# Fitting a minibinder to a gamma-glutamylcyclotransferase AIG2-like domain

A helix laid across this site must cover aliphatic and aromatic side chains while accommodating the histidines, glutamates and backbone polar groups among them. The target was a gamma-glutamylcyclotransferase AIG2-like domain-containing protein from Actinomycetota, and the binder was an 89-residue minibinder. All structures and binding effects here were model predictions, which experiments might not bear out.

Target sequence: MEKPPVFVYGTLKQGEKLFHHISHTVKEILPAYIEGTLYDTPFGYPLLVCGNAEDSPRITGTLLIPLDDLYDEMVRIIDVIEGEAGFSKELKEVTLESGSRLGAIVHCYHEPPPYAQPFYGTEWP

Starting binder: PTYREQLEQTLDELAAEVRRLLGPEHRGVAERVVAEVRADAHRRFREWRRDPGSLPGRNLESSFDFLITLITRKTHRLLMETFARLAQQ

The predicted pose of the binder on its target:
Amino acid sequence: MEKPPVFVYGTLKQGEKLFHHISHTVKEILPAYIEGTLYDTPFGYPLLVCGNAEDSPRITGTLLIPLDDLYDEMVRIIDVIEGEAGFSKELKEVTLESGSRLGAIVHCYHEPPPYAQPFYGTEWP
Amino acid sequence: PTYREQLEQTLDELAAEVRRLLGPEHRGVAERVVAEVRADAHRRFREWRRDPGSLPGRNLESSFDFLITLITRKTHRLLMETFARLAQQ
């Protein structure tokens, strides 16, 4: 509760390019959704523009639950990577497959950059 | 290849990407971005050489890979900021 997990939807997902930077910190990985609009970039990663439950599509990703003693490490590594790319760190509600809703850290943009292209799908890539 | 050689190869690739995405109509802007990317990367590389443990990673190779990830992400952010500035003109 006090330590919200991290919602990832791009290159930090298990099986994607950057997961190896954080894999040692992961306790559990759960499928989840977030409301927002997904864009692709020419850089090989997506951008999420966060939305709201009433008006935005659902985007499929995963919730990363850290090992208890490695929470700060996971969050710090992700914050450094995403911060370099200019993502904003937000606390947003996500939905698990069970239908349960909970707060999670998500790194997103407020608006897409001009070279970003709409992603036609609900789960990147 | 040495770590320095790997860094320089990465920077050449990023420079090519910057030039391609901004195009010939923004060549001066692209060269300024490339120069900034190289300066930042060389500073980070010197800092990493001095203290490789300052970056996440189990060993030297892993922390170097993290360094490359950061340099690449910074380059992409600089491009995004550049496109935003050009759109305001």
């Amino acid at each position: 509760m006090e330590k919200p997990p991290v919602f990832v939807y791009g290159t930090l997902k298990q099986g994607e390019k950057l997961f190896h930077h954080i894999s040692h910190t992961v306790k559990e990985i759960l499928p989840a959704y977030i409301e927002g609009t997904l864009y692709d970039t020419p850089f090989g990663y997506p951008l999420l523009v966060c939305g709201n439950a009433e008006d935005s599509p659902r985007i499929t990703g995963t919730l990363l639950i850290p090992l208890d003693d490695l929470y700060d490490e996971m969050v710090r590594i992700i914050d450094v990577i995403e911060g370099e790319a200019g993502f904003s760190k937000e606390l947003k509600e996500v939905t698990l497959e069970s239908g349960s809703r909970l707060g999670a850290i998500v790194h997103c943009y407020h608006e897409p950059p001009p070279y970003a292209q709409p992603f036609y799908g609900t789960e990147w890539p | 290849p040495t770590y320095r050689e790997q860094l320089e190869q990465t920077l050449d690739e990023l420079a090519a990407e910057v030039r391609r995405l901004l195009g010939p109509e923004h060549r001066g802007v692209a060269e300024r971005v490339v120069a900034e990317v190289r300066a930042d990367a060389h500073r980070r590389f010197r800092e990493w050489r001095r203290d490789p443990g300052s970056l996440p990673g189990r060993n030297l190779e892993s922390s170097f890979d993290f360094l490359i990830t950061l340099i690449t992400r910074k380059t992409h952010r600089l491009l995004m900021e550049t496109f935003a500035r050009l759109a305001q003109q």

The binder's third helix supplied most contacts, running from the target's His20 and His21, past Ile81 and Glu84, to Phe43 and Tyr115. Each trial edited the best design so far, called the template.

## The middle of helix 3

In trial 1, R44H/T69S/L70F was predicted to render the binder far less potent at binding than the template. Position 44, in helix 2, lost its salt bridge to the target's Glu84. Ser69 only grazed the target's Leu18 and His21, whereas threonine had hydrogen-bonded to His21 and rested against Leu18 and Ile81. Phe70 retained leucine's partners. The lost charge pairing and packing were plausible but inseparable causes.

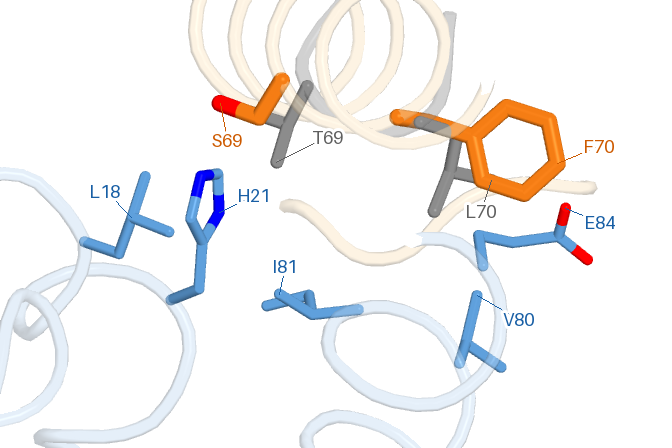
L70F and T69S near the target's Leu18, His21, Val80, Ile81 and Glu84, with old side chains gray, new ones orange and target residues blue. Only one of the repeated predictions is pictured each time, with dashes for its possible hydrogen bonds; the text goes by what most predictions agree on, which may be fewer bonds.

For the R73H/R77E/M80Y variant of trial 2, binding was expected to be weaker than the template's. The shorter His73 hydrogen-bonded to the backbone of the target's Ile81 but no longer reached Thr11 or Tyr45. Glu77 gave up arginine's hydrogen bonds to the target's Gly83 and Glu84 backbone, and its acid probably suited Glu84 poorly. Tyr80 preserved methionine's contacts.

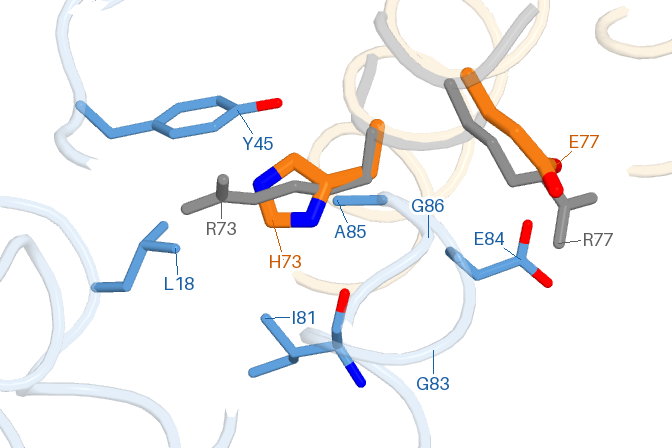
R73H and R77E with the target's Tyr45, Ile81 and Gly83 to Gly86.

In trial 3, the binder with H76R was modelled as a hit comparable to the template. Like histidine, arginine lay against the target's Phe43 and Tyr45. It added a hydrogen bond to the Phe43 backbone but brought positive charge near the target's Lys17, perhaps offsetting that gain.

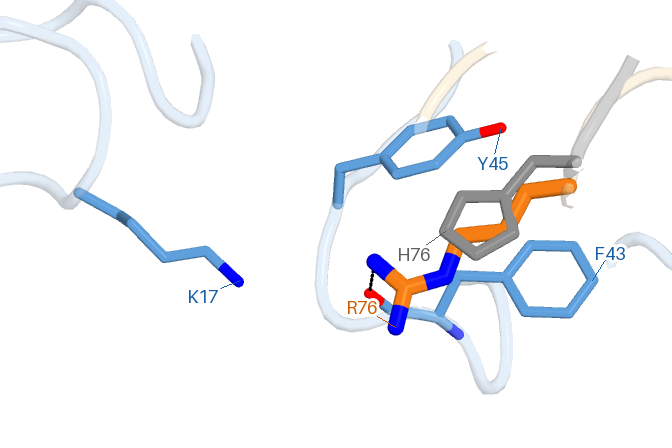
H76R with the target's Lys17, Phe43 and Tyr45.

## Along the contact face of helix 3

In trial 4, F83Y was predicted to make the binder more potent, and this variant became the template. Phenylalanine had touched the target's Pro114 and Tyr115, while tyrosine touched only Tyr115. The added hydroxyl formed no evident bond, so the contacts did not explain the gain.

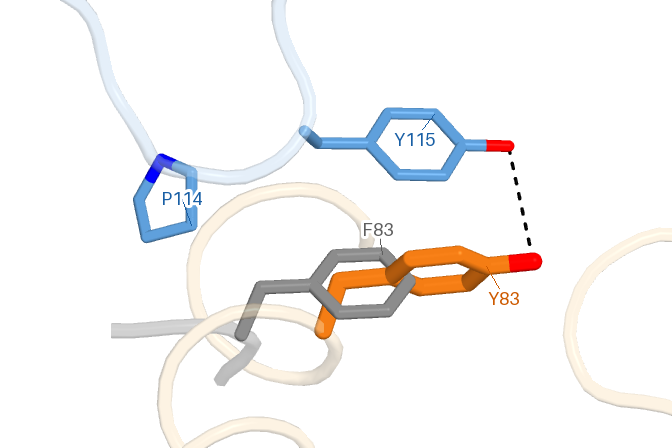
F83Y with the target's Pro114 and Tyr115.

For A16G/D65S/Y83F, in trial 5, expected binding was on par with the template's. Position 16 in helix 1 had no steady target contact, and Ser65 kept aspartate's hydrogen bond to the target's His20, suggesting that charge was dispensable there. Phe83 still met the target's Tyr115. Undoing the previous edit had no net cost in this combination, which cautioned against relying on the hydroxyl. Tyr83 stayed in the template.

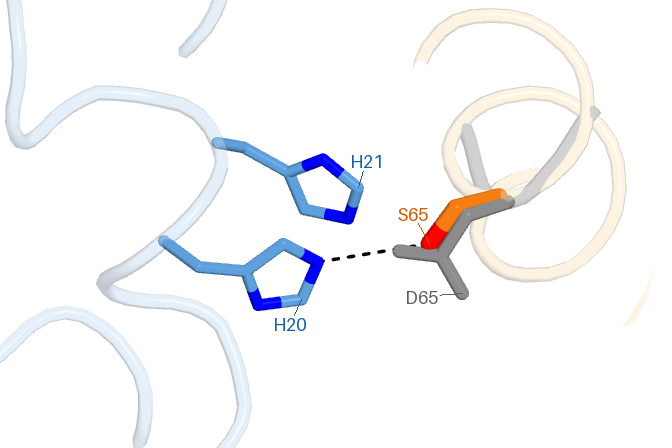
D65S with the target's His20 and His21.

Trial 6 revisited H76R, now alongside Tyr83, and gave a weaker predicted hit than the template. Arginine retained the target's Phe43 but lost Tyr45, without its earlier backbone hydrogen bond. The binder's Arg73 also slipped from Tyr45 and Ile81, and its Met80 from Pro113. The edit's effect thus appeared to depend on how the neighbouring side chains settled.

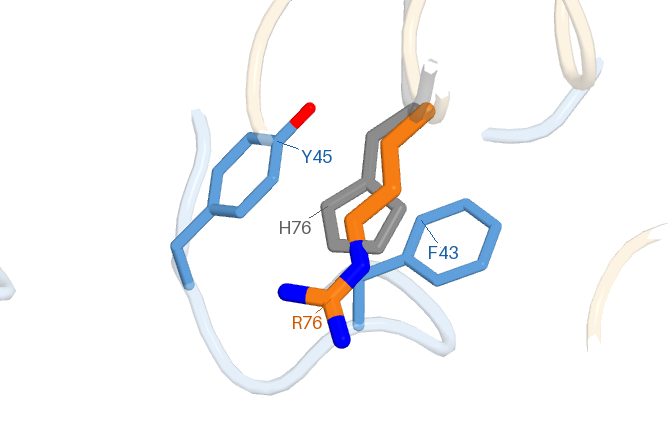
H76R with the target's Phe43 and Tyr45.

## Helix 1 and the flanks of the interface

In trial 7, A15V/E17I/K74H was predicted to leave binding potency equal to the template's. Ile17 in helix 1 settled against the target's Pro42 and Phe43, nonpolar partners that glutamate had only brushed. Val15 made no steady contact, and His74, like lysine, skimmed the target's Glu84. Contacts shifted in both directions elsewhere, possibly cancelling any benefit.

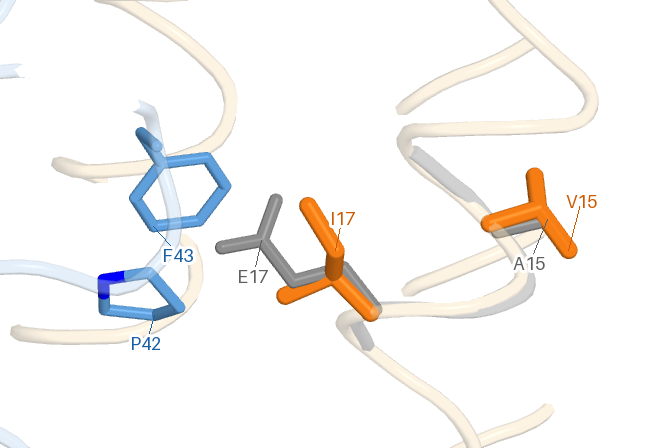
E17I and A15V near the target's Pro42 and Phe43, with the old binder laid onto the new pose.

For F66Y, in trial 8, binding was expected to match the template's. The ring remained among the target's His21, Ile77, Val80 and Ile81, and the new hydroxyl allowed a hydrogen bond to the Ile77 backbone. The binder's His76 meanwhile lost the target's Tyr45. The edit was not retained.

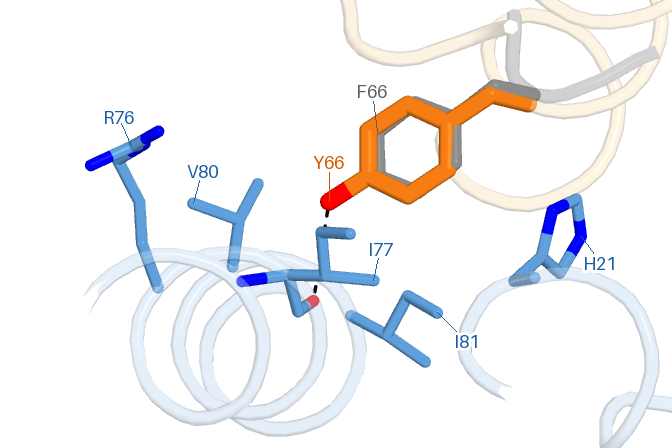
F66Y with the target's His21, Arg76, Ile77, Val80 and Ile81.

The binder with A84T, in trial 9, was a comparable hit by prediction. Both alanine and threonine touched the target's Pro114, so this end of helix 3 apparently had room for a small branched side chain but no use for it.

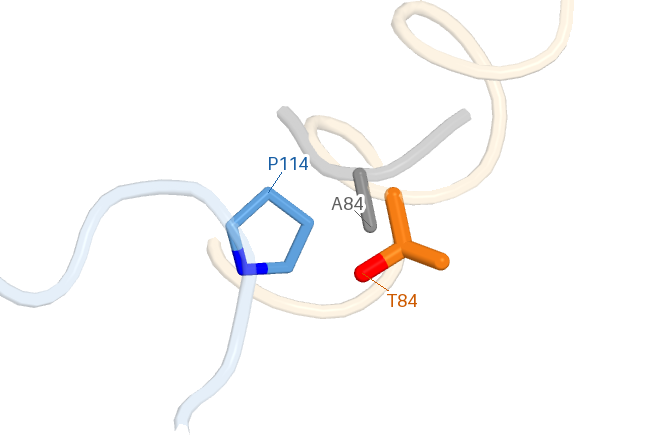
A84T with the target's Pro114.

In trial 10, P1M was computed to leave the binder as potent as the template. Neither residue at the binder's N-terminus made steady contact with the target.

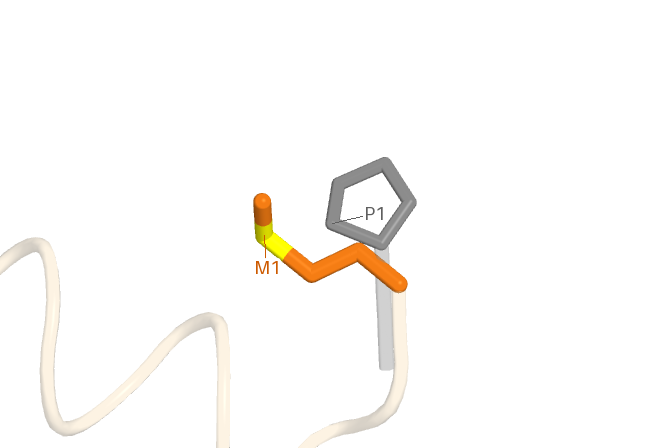
P1M, with no target residue close enough to be drawn.

## Around the target's Glu84 and Phe43

For F66H/L70R/R77V, in trial 11, binding was expected to be far weaker than the template's. The smaller, more polar His66 lost the target's Val80 and Ile81. Arg70 gained a salt bridge to Glu84 but left Ile81, as did the binder's Arg73. Val77 touched only the target's Ala85 and could not replace arginine's hydrogen bond to the Gly83 backbone. Uncovering Ile81 probably contributed, although no edit was isolated.

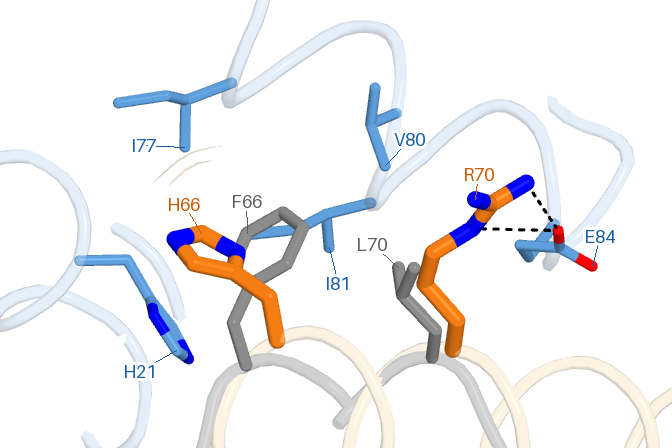
F66H and L70R with the target's His21, Ile77, Val80, Ile81 and Glu84.

The binder with R77P, in trial 12, was a weaker predicted hit than the template. Proline kept the target's Ala85 but lost Glu84, Gly86 and the Gly83 backbone hydrogen bond. Lacking an amide hydrogen, it may also have strained helix 3. A new hydrogen bond from the binder's His76 to the target's Tyr45 did not compensate.

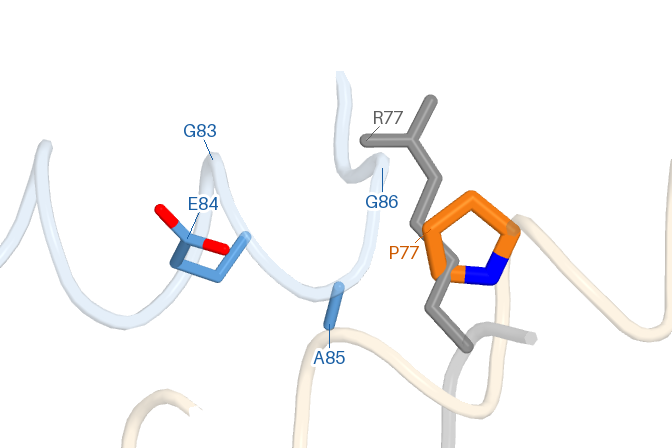
R77P with the target's Gly83, Glu84, Ala85 and Gly86.

In trial 13, E17Y was predicted to render the binder far less potent. Where glutamate had made glancing contact, tyrosine lay against the target's Pro42 and Phe43 and hydrogen-bonded to the Pro42 backbone. These added contacts did not explain the decline. Since isoleucine had been tolerated in combination, nonpolar character alone seemed an unlikely cause.

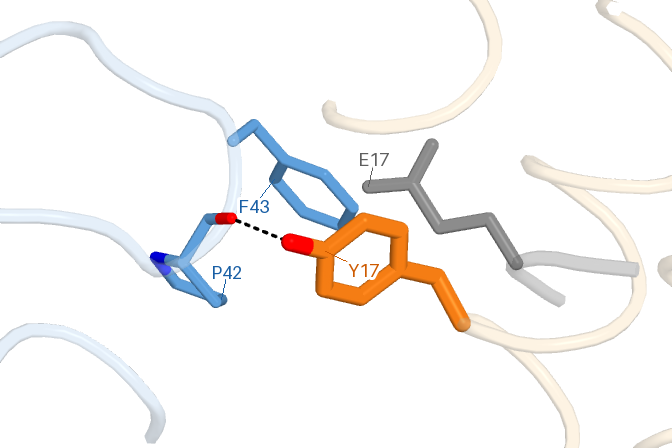
E17Y with the target's Pro42 and Phe43.

For R73F/H76E/Y83I, in trial 14, expected binding was far below the template's. Phe73 kept arginine's packing partners and added the target's Leu18, but forfeited the hydrogen bond to Thr11 and a salt bridge to Glu82 present in this template. Glu76 lost the target's Tyr45, and Ile83 had no steady contact. A ring may have been a poor match for the polar groups around position 73, but any of the edits could have contributed.

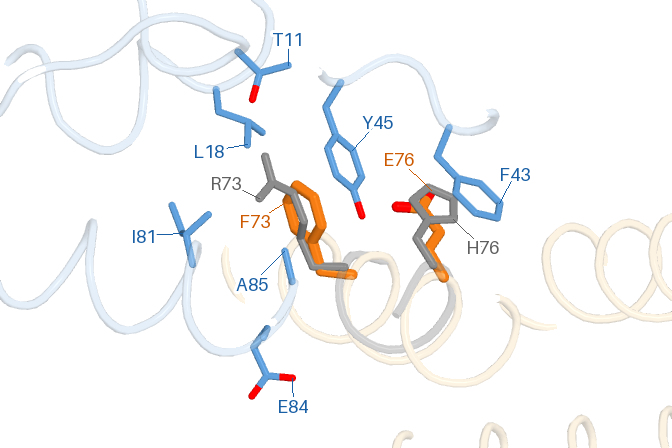
R73F and H76E with the target's Thr11, Leu18, Phe43, Tyr45, Ile81, Glu84 and Ala85.

## The target's Ile77 to Gly86 stretch and Tyr115 loop

In trial 15, the binder with Q9A/F66Y/R77H was a stronger predicted hit and became the template. Tyr66 again hydrogen-bonded to the backbone of the target's Ile77. His77 bonded to the Ala85 backbone instead of Gly83, staying against Ala85 and Gly86. Ala9, like glutamine, made no steady contact, while the binder's Leu21 gained the target's Tyr115 and its His76 lost Tyr45. Because F66Y alone had been neutral, the gain presumably involved another edit or the combination.

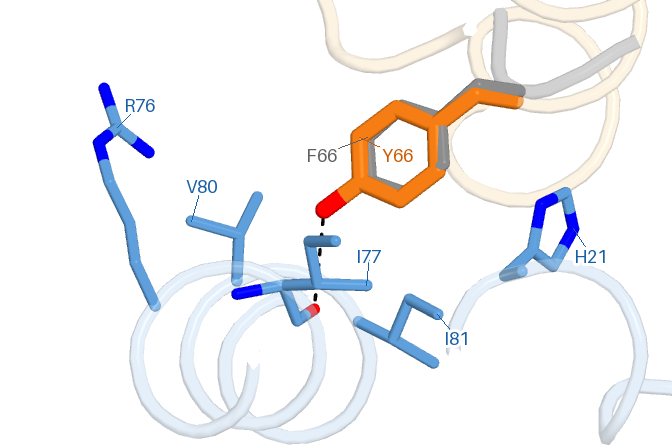
F66Y with the target's His21, Arg76, Ile77, Val80 and Ile81.

In trial 16, Y83L was predicted to leave the binder as potent as the template. Leucine held the target's Tyr115 but not Pro114, and the binder's Leu21 lost Tyr115. An aromatic ring therefore seemed unnecessary at position 83.

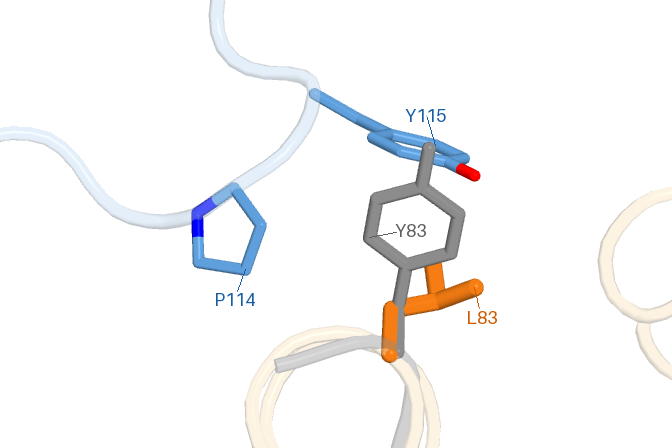
Y83L with the target's Pro114 and Tyr115.

## The interface as a whole

The best design came from trial 15 and carried Q9A/F66Y/R77H/F83Y. Its modelled interface was confident, and its predicted binding was far stronger than the starting binder's.

Final binder: PTYREQLEATLDELAAEVRRLLGPEHRGVAERVVAEVRADAHRRFREWRRDPGSLPGRNLESSFDYLITLITRKTHHLLMETYARLAQQ

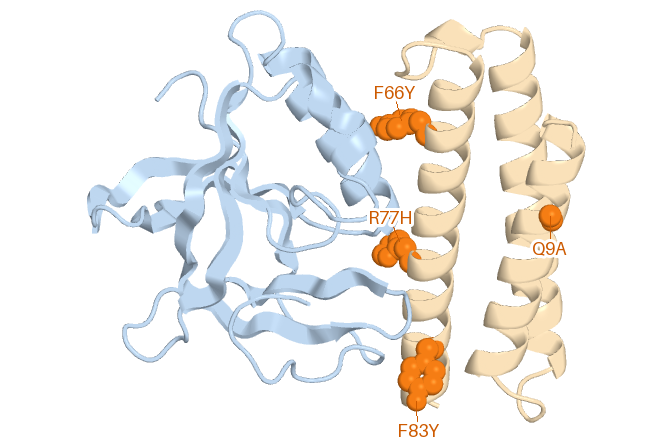
The final complex, with the target pale blue, the binder pale orange and side chains that differ from the start as orange spheres.

The predictions favored covering the target's Val80 and Ile81 with a large aromatic residue at binder position 66 and leucine at 70, flanked by Thr69. They also favored polar partners nearby: the binder's Arg44 for the target's Glu84, Arg73 for Thr11 and Glu82, and a side-chain donor at 77, histidine or arginine, for the backbone around Ala85. Support for Arg44, Thr69, Leu70 and Arg73 came only from combined edits.

Farther along, the preferred binder placed His76, Leu79 and Met80 against the target's Phe43, with a side chain at 83 that reached Tyr115, whether tyrosine, phenylalanine or leucine. Binder positions 1, 9, 15, 16, 65, 74 and 84 tolerated the changes tried. The predictions disfavored Pro77, Tyr17 and, alongside Tyr83, Arg76, as well as combinations that uncovered the target's Ile81 or removed these polar partners.